# Mutating a nanobody against a DUF3828 domain-containing protein

The target is a DUF3828 domain-containing protein: MLRRTLLVLPLATLLVQTAHAATPGPDPVTIIKTLYAGYQAPPTEAPESPTEGQKTFFTDSLEALYTAATSAPDGDLPLIDWDVFANGQDFQISDVTVTATPMSGDSATVTARFKNFDEPTTVIYAFTATPPGWRVADLSYPPSVNFPEGFSLKAYIAAGNSDETPAPTMP

The starting nanobody, numbered sequentially along its chain: QVQLQESGGGLVQPGGSLRLSCAASGDISSFKLSGWYRQSPGKQRELVATITSSGSTDHVYSVKGRFTISRENAKNAWYLQMNSLKPEDTGVYYCHALGDGRAHSWGQGTQVTVSS

Predicted complex (target, then binder):
């Protein structure tokens, strides 16, 4: 008589591996290279923001926060009034280099280095894998003159939202 | 104006759990984003977790895997399940909602204290 066969544990490990391999669409480096290629297109007009009207660049949560933060309803000033991808009010972008750290599961970090009007500029993109593809979960700058502590888009919007509320004064 | 009220805060030992609730005074189906912020002593208020109207969630790295946001439109409420609590999670927790445009709504806050 043959002994019963025990099927053990390799299925759960396999499912985790196949889920990571199944992220559709372009990889994070390609996404960021494509973004900055749009800034370098022939200048018949200034390029539009590559995320304007699109819901496929940021995560859904960051997109909702960002759309509200760039809105200026009824004469209010927007919380964000500059081009975050260029880190400037205007852009003339050159010398773009895009590098990534090795992927770690469902996360990746992509760094863009370029000149904007000859000023060295660094923008760091935190990606997360989502079912429809890779999405930017945060955008950041290293410490600089304008941002001595550095900049995180998500943290900046969160702080601004807290300051705009008519919430009760805290003790 | 929709009013928000937090509940479920309190004192808990490290490693313990709490469930925060945010109750809205009206229909929440139009909120594009529901969330939780916290303010630790001596720090600015920071985002903790968000949930969209379509059910997409996001959590800050320091709470990922320990905290879970959820939303019940039928009860006009959303929740924060906080597990494996640490002393650095101590603070006042505020629920937040974002409607059309920049229509923000805030609760008054509930204290969470994780004593070591």
């Amino acid at each position: 008589m043959l002994r019963r066969t025990l099927l053990v544990l390799p299925l759960a490990t396999l499912l985790v591996q196949t889920a990571h391999a199944a992220t559709p669409g372009p990889d994070p480096v390609t996404i960021i290279k494509t973004l900055y290629a749009g800034y370098q297109a022939p200048p018949t007009e200034a390029p539009e923001s590559p995320t304007e009207g699109q819901k496929t660049f940021f995560t859904d949560s960051l997109e909702a926060l960002y759309t509200a933060a760039t809105s200026a309803p009824d004469g209010d000033l927007p919380l964000i009034d500059w081009d975050v991808f260029a880190n400037g009010q205007d852009f003339q972008i050159s010398d773009v280099t895009v590098t990534a750290t090795p992927m770690s599961g469902d996360s990746a970090t992509v760094t863009a280095r370029f000149k904007n009007f000859d000023e060295p500029t660094t923008v760091i993109y935190a990606f997360t894998a989502t079912p429809p593809g890779w999405r930017v979960a945060d955008l950041s700058y290293p410490p600089s003159v304008n941002f001595p502590e550095g900049f995180s888009l998500k943290a900046y919007i969160a702080a601004g939202n807290s300051d705009e509320t008519p919430a009760p004064t805290m003790p | 104006q929709v009013q928000l009220q937090e509940s479920g805060g309190g004192l808990v030992q490290p490693g313990g759990s709490l469930r925060l609730s945010c109750a809205a005074s009206g229909d929440i189906s139009s909120f594009k984003l529901s969330g939780w912020y916290r303010q630790s002593p001596g720090k600015q208020r920071e985002l903790v977790a968000t949930i969209t109207s379509s059910g997409s969630t996001d959590h800050v790295y320091s709470v990922k895997g320990r905290f879970t946001i959820s939303r019940e439109n039928a009860k006009n409420a959303w929740y924060l399940q906080m597990n494996s609590l640490k002393p650095e999670d101590t603070g006042v927790y505020y629920c937040h909602a974002l409607g059309d445009g920049r229509a923000h709504s805030w609760g008054q806050g509930t204290q969470v204290t994780v004593s070591s």

All structures and outcomes here are computed predictions, and none has been confirmed by experiment.

## Trial 1: D58E, R102G and H104F

With D58E, R102G and H104F, the nanobody is predicted to bind much more weakly than its parent, the starting design. In the parent, Asp58 in CDR2 forms a salt bridge with target Lys154. In CDR3, Arg102 pairs with target Glu164, and His104 hydrogen-bonds to target Asn161.

The mutations lengthen the acid, remove the arginine side chain and substitute a nonpolar ring. The variant cannot be placed reliably on the target, and any of the three could be responsible.

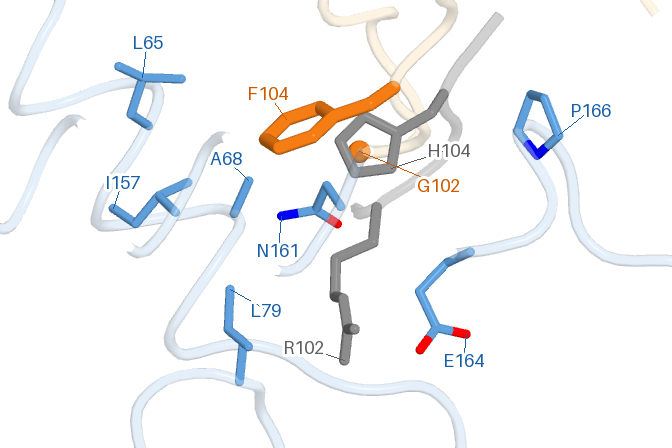
R102G and H104F near target Ala68, Asn161 and Glu164, with old side chains gray, new ones orange and target residues blue. Only one of the repeated predictions is pictured each time, with dashes for its possible hydrogen bonds; the discussion ignores those that don't recur across predictions.

## Trial 2: D58W, R102V and H104Y

The combination of D58W, R102V and H104Y is far inferior by the score. Neither tryptophan nor valine is charged, so the salt bridges to target Lys154 and Glu164 cannot form. That may contribute, but no dependable complex emerges and the three effects cannot be separated.

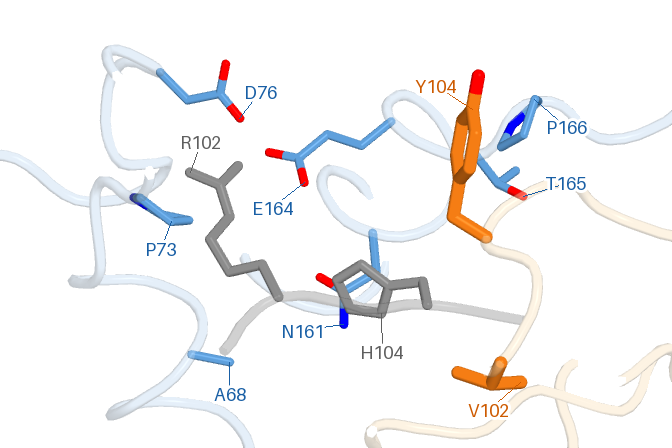
R102V and H104Y overlaid on the parent's pose, near target Ala68, Asn161 and Glu164.

## Trial 3: L98Q

L98Q is predicted to be very harmful. Leu98 in CDR3 rests against Ala68 on a target helix. Glutamine would bring a polar amide to this nonpolar contact, which may be why the variant finds no clear binding position.

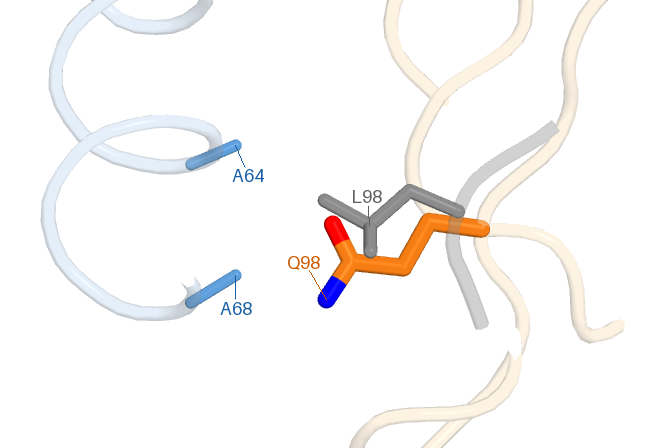
L98Q overlaid on the parent's pose, beside target Ala64 and Ala68.

## Trial 4: T52R

By the model, T52R makes the nanobody far less likely to bind. Thr52 in CDR2 lies against target Asp60 and Ser61. Arginine could in principle pair with the aspartate, but the variant's placement is uncertain. Its long side chain may not fit so close to the helix.

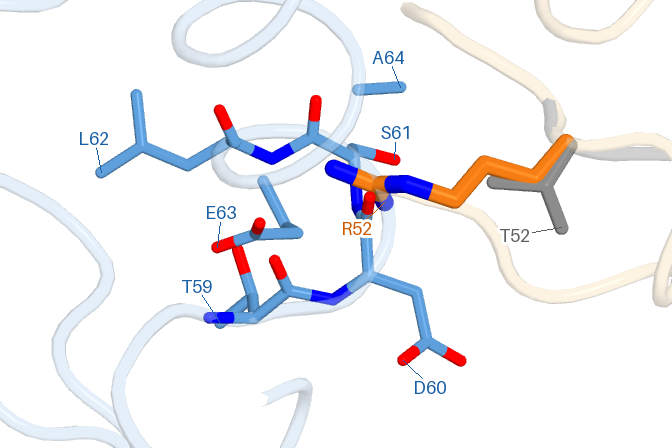
T52R overlaid on the parent's pose, near target Asp60, Ser61 and Glu63.

## Trial 5: T50S, S54E and R102K

Together, T50S, S54E and R102K are predicted to be severely damaging. In the parent's CDR2, Thr50 hydrogen-bonds to target Ser61, while Ser54 only grazes target Asp60. Arg102 hydrogen-bonds to the target backbone at Ser71 and Leu77.

Glutamate might repel target Asp60, and lysine keeps arginine's charge without its forked hydrogen-bonding group. With no trustworthy structure, both explanations remain guesses.

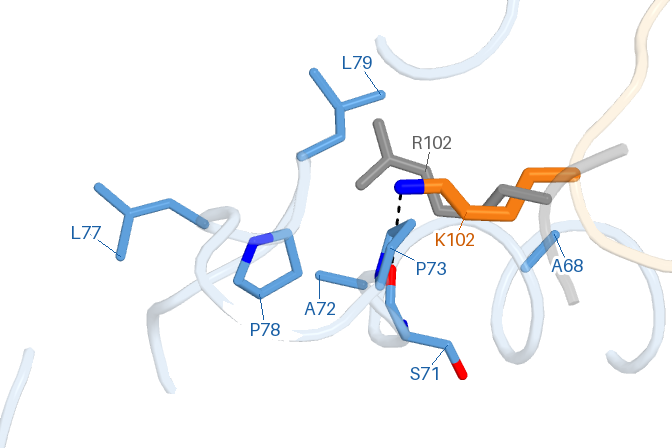
R102K beside target Ala68, Ser71, Pro73 and Leu77.

## Trial 6: L33I

The L33I variant is predicted to bind far more weakly. Leu33 in CDR1 nestles against target Ser61 and Leu65, whereas the variant has no well-defined fit. Isoleucine is similarly hydrophobic but branches nearer the backbone, suggesting that shape matters here.

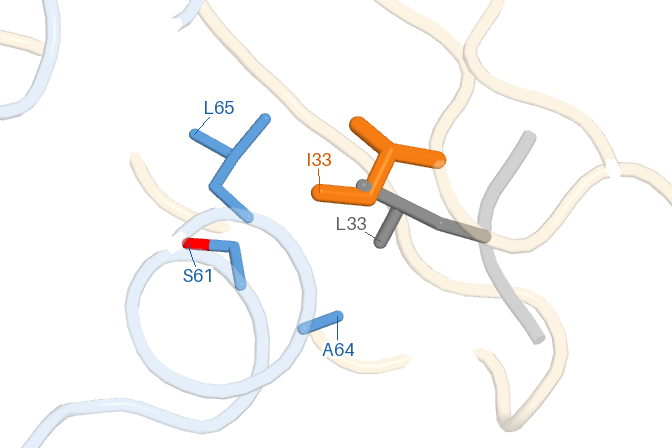
L33I beside target Ser61, Ala64 and Leu65.

## Trial 7: L98F

L98F is greatly inferior to the parent by the score. Phenylalanine preserves the nonpolar character of leucine's contact with target Ala68, yet yields no convincing complex. Its rigid ring may be too bulky for the space.

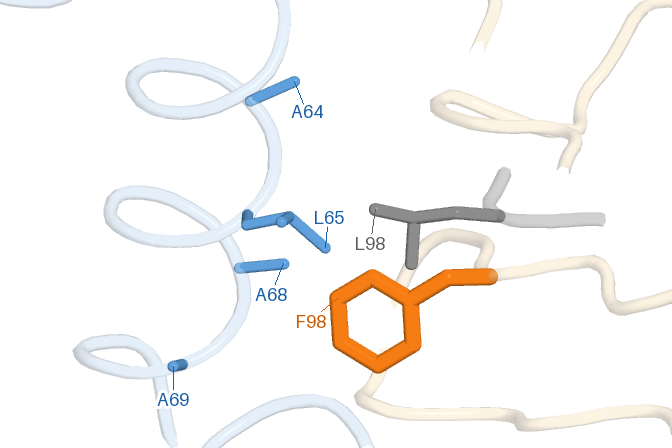
L98F near target Ala64, Leu65, Ala68 and Ala69.

## Trial 8: L98V

L98V leaves the nanobody much less likely to bind, by the model. Valine may be too short to reach target Ala68, though its contacts cannot be established. Since polar, larger and smaller replacements all fare badly, the site seems to prefer leucine's particular shape.

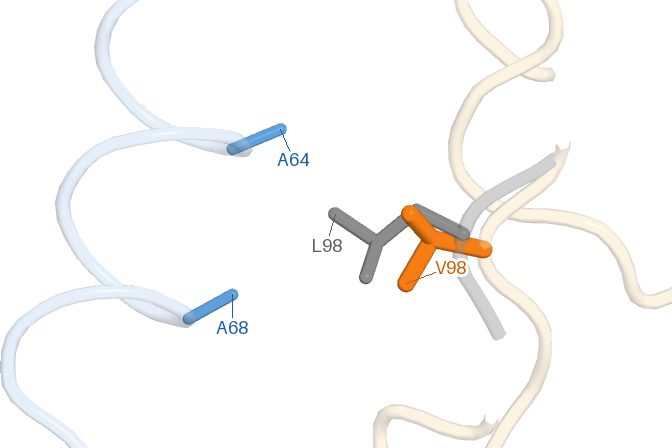
L98V overlaid on the parent's pose, beside target Ala64 and Ala68.

## Trial 9: D58N

D58N is predicted to be highly damaging. Asparagine is about the size of aspartate but lacks the charge that pairs with target Lys154, and the variant has no reliable placement. This single mutation suggests that the salt bridge matters. The starting design remains the parent.

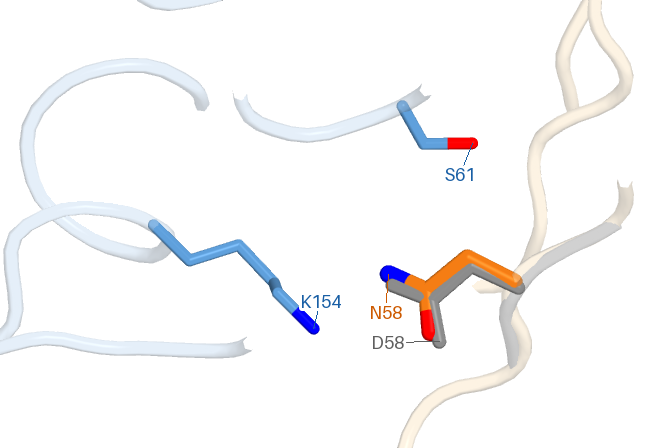
D58N overlaid on the parent's pose, near target Ser61 and Lys154.

## Trial 10: R102F

R102F is predicted to be helpful, and the variant becomes the parent. Arg102 touched target Ala68, Ser71 and Pro73, besides making its salt bridge and backbone hydrogen bonds. Phe102 instead lies along the target helix at Ala64, Thr67 and Ala68.

Elsewhere, binder Leu98 gains contact with target Leu65, His104 loses its hydrogen bond to target Asn161, and framework Trp106 stops packing against target Ser162 and Thr165. Covering the helix's small side chains with a flat ring apparently outweighs the losses.

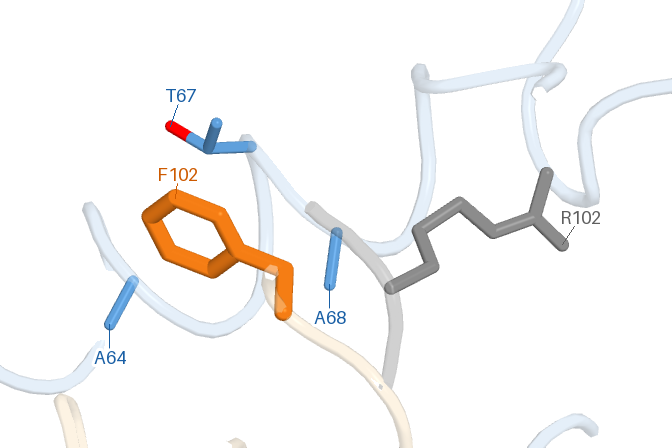
R102F beside target Ala64, Thr67 and Ala68, with the previous binder overlaid on the new pose.

## Trial 11: S56Y

With S56Y, the nanobody is predicted to bind more tightly, so this mutation is carried forward too. Ser56 in CDR2 touched and hydrogen-bonded to target Asp60. Tyrosine gives up that bond but spreads across target Thr59, Asp60 and Ser61.

Binder Trp106 regains contact with target Ser162, while Thr50 loses its hydrogen bond to target Ser61. The broader packing plausibly compensates for both missing bonds.

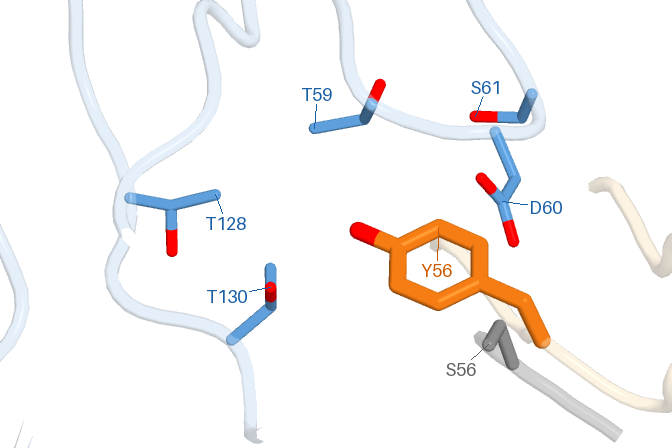
S56Y near target Thr59, Asp60 and Ser61.

## Trial 12: L33T, L98I and H104K

Combining L33T, L98I and H104K is predicted to be very harmful, and the parent stays. Its Leu33 and Leu98 both touch target Ala64 and Leu65, and His104 rests on target Asn161. The variant has no credible binding arrangement. Replacing both leucines with side chains that branch near the backbone may spoil their fit, although the new lysine could also contribute.

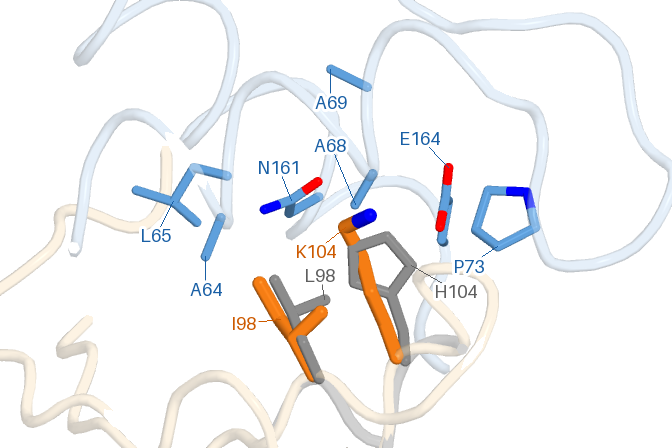
H104K and L98I overlaid on the parent's pose, near target Leu65, Ala68 and Asn161.

## Trial 13: S34M, T52A and F102H

The variant carrying S34M, T52A and F102H is superior by the score and becomes the parent. Position 34 in CDR1 makes no consistent target contact before or after. Ala52 keeps threonine's contact with target Asp60 but not Ser61, which again hydrogen-bonds to binder Thr50.

His102 stays on target Thr67 and Ala68 and reaches Ser71, while both it and Leu98 lose contact with target Ala64. A more polar ring may suit the spot where helix meets loop, but no single mutation can take the credit.

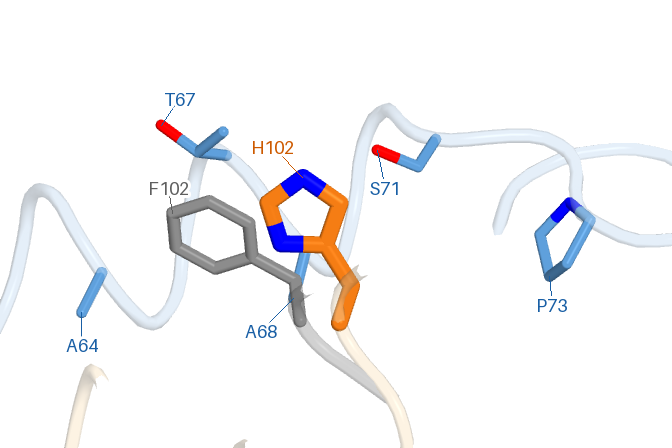
F102H near target Ala64, Thr67, Ala68 and Ser71.

## Trial 14: F31L, A52T and G101S

F31L, A52T and G101S together are predicted to be strongly damaging and are not kept. Position 31 in CDR1 has no steady contact with the target in either form. Thr52 regains target Ser61, and Ser101 in CDR3 adds a hydrogen bond to target Ser71 that glycine lacked.

Binder His102 trades target Thr67 for Ala72 and Pro73, Leu98 loses target Leu65, and Thr50 loses its bond to target Ser61. CDR3 may be shifting off the helix, though the contacts do not clearly explain so large a drop.

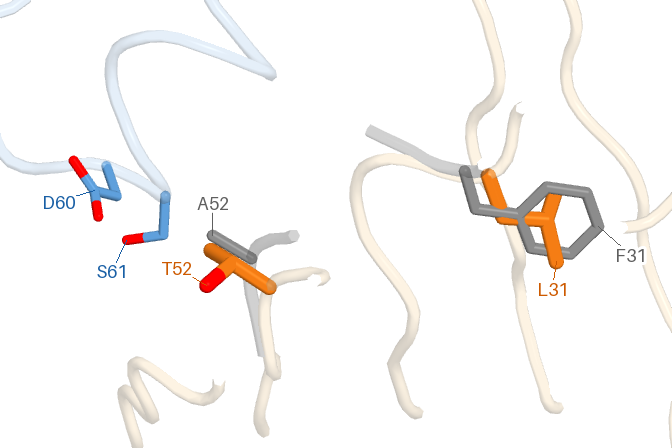
A52T and F31L, shown with target Asp60 and Ser61.

## Trial 15: S54N

S54N makes binding far less likely, by the model. In the current parent, Ser54 hydrogen-bonds to target Asp60. Asparagine can also donate hydrogen bonds, but its larger amide may not suit that geometry. The modelled complex is too uncertain to tell, and the parent stays.

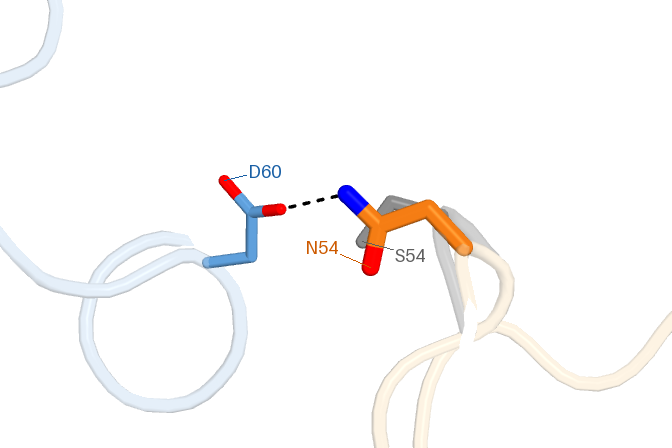
S54N beside target Asp60.

## The design with S34M, T52A, S56Y and R102H

The best design comes from trial 13 and is predicted to bind much more tightly than the start, with a confidently modelled interface.

Its sequence is: QVQLQESGGGLVQPGGSLRLSCAASGDISSFKLMGWYRQSPGKQRELVATIASSGYTDHVYSVKGRFTISRENAKNAWYLQMNSLKPEDTGVYYCHALGDGHAHSWGQGTQVTVSS

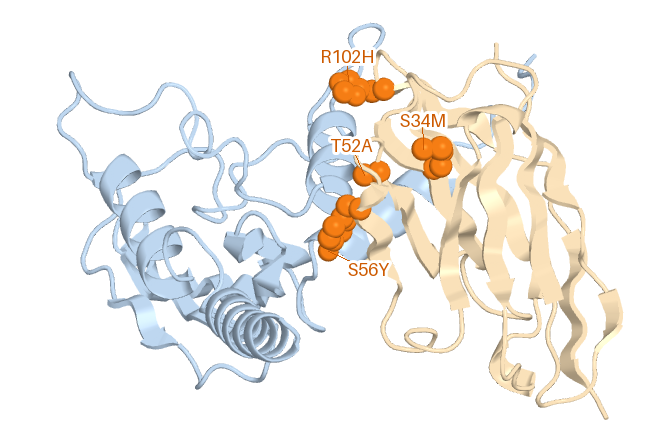
The final complex, with the target pale blue, the binder pale orange and side chains that differ from the start as orange spheres.

## What this target wants from a binder

Along the target helix from Asp60 to Ala68, the predictions favor closely fitted packing. That means leucine at binder positions 33 and 98, tyrosine at 56, and a ring at 102, either phenylalanine or, alongside Met34 and Ala52, histidine.

They also favor a negative charge at binder position 58, where aspartate pairs with target Lys154, and small side chains at 50, 52 and 54, facing target Asp60 and Ser61. Binder His104 and framework residues Tyr37, Arg45, Leu47 and Trp106 complete the interface against target Lys154, Ala158, Asn161 and Ser162.

The predictions argue against reshaping Leu33 or Leu98, neutralizing Asp58, and placing arginine at 52 or asparagine at 54. At these binder positions, even a mutation that looks conservative can carry a large predicted cost.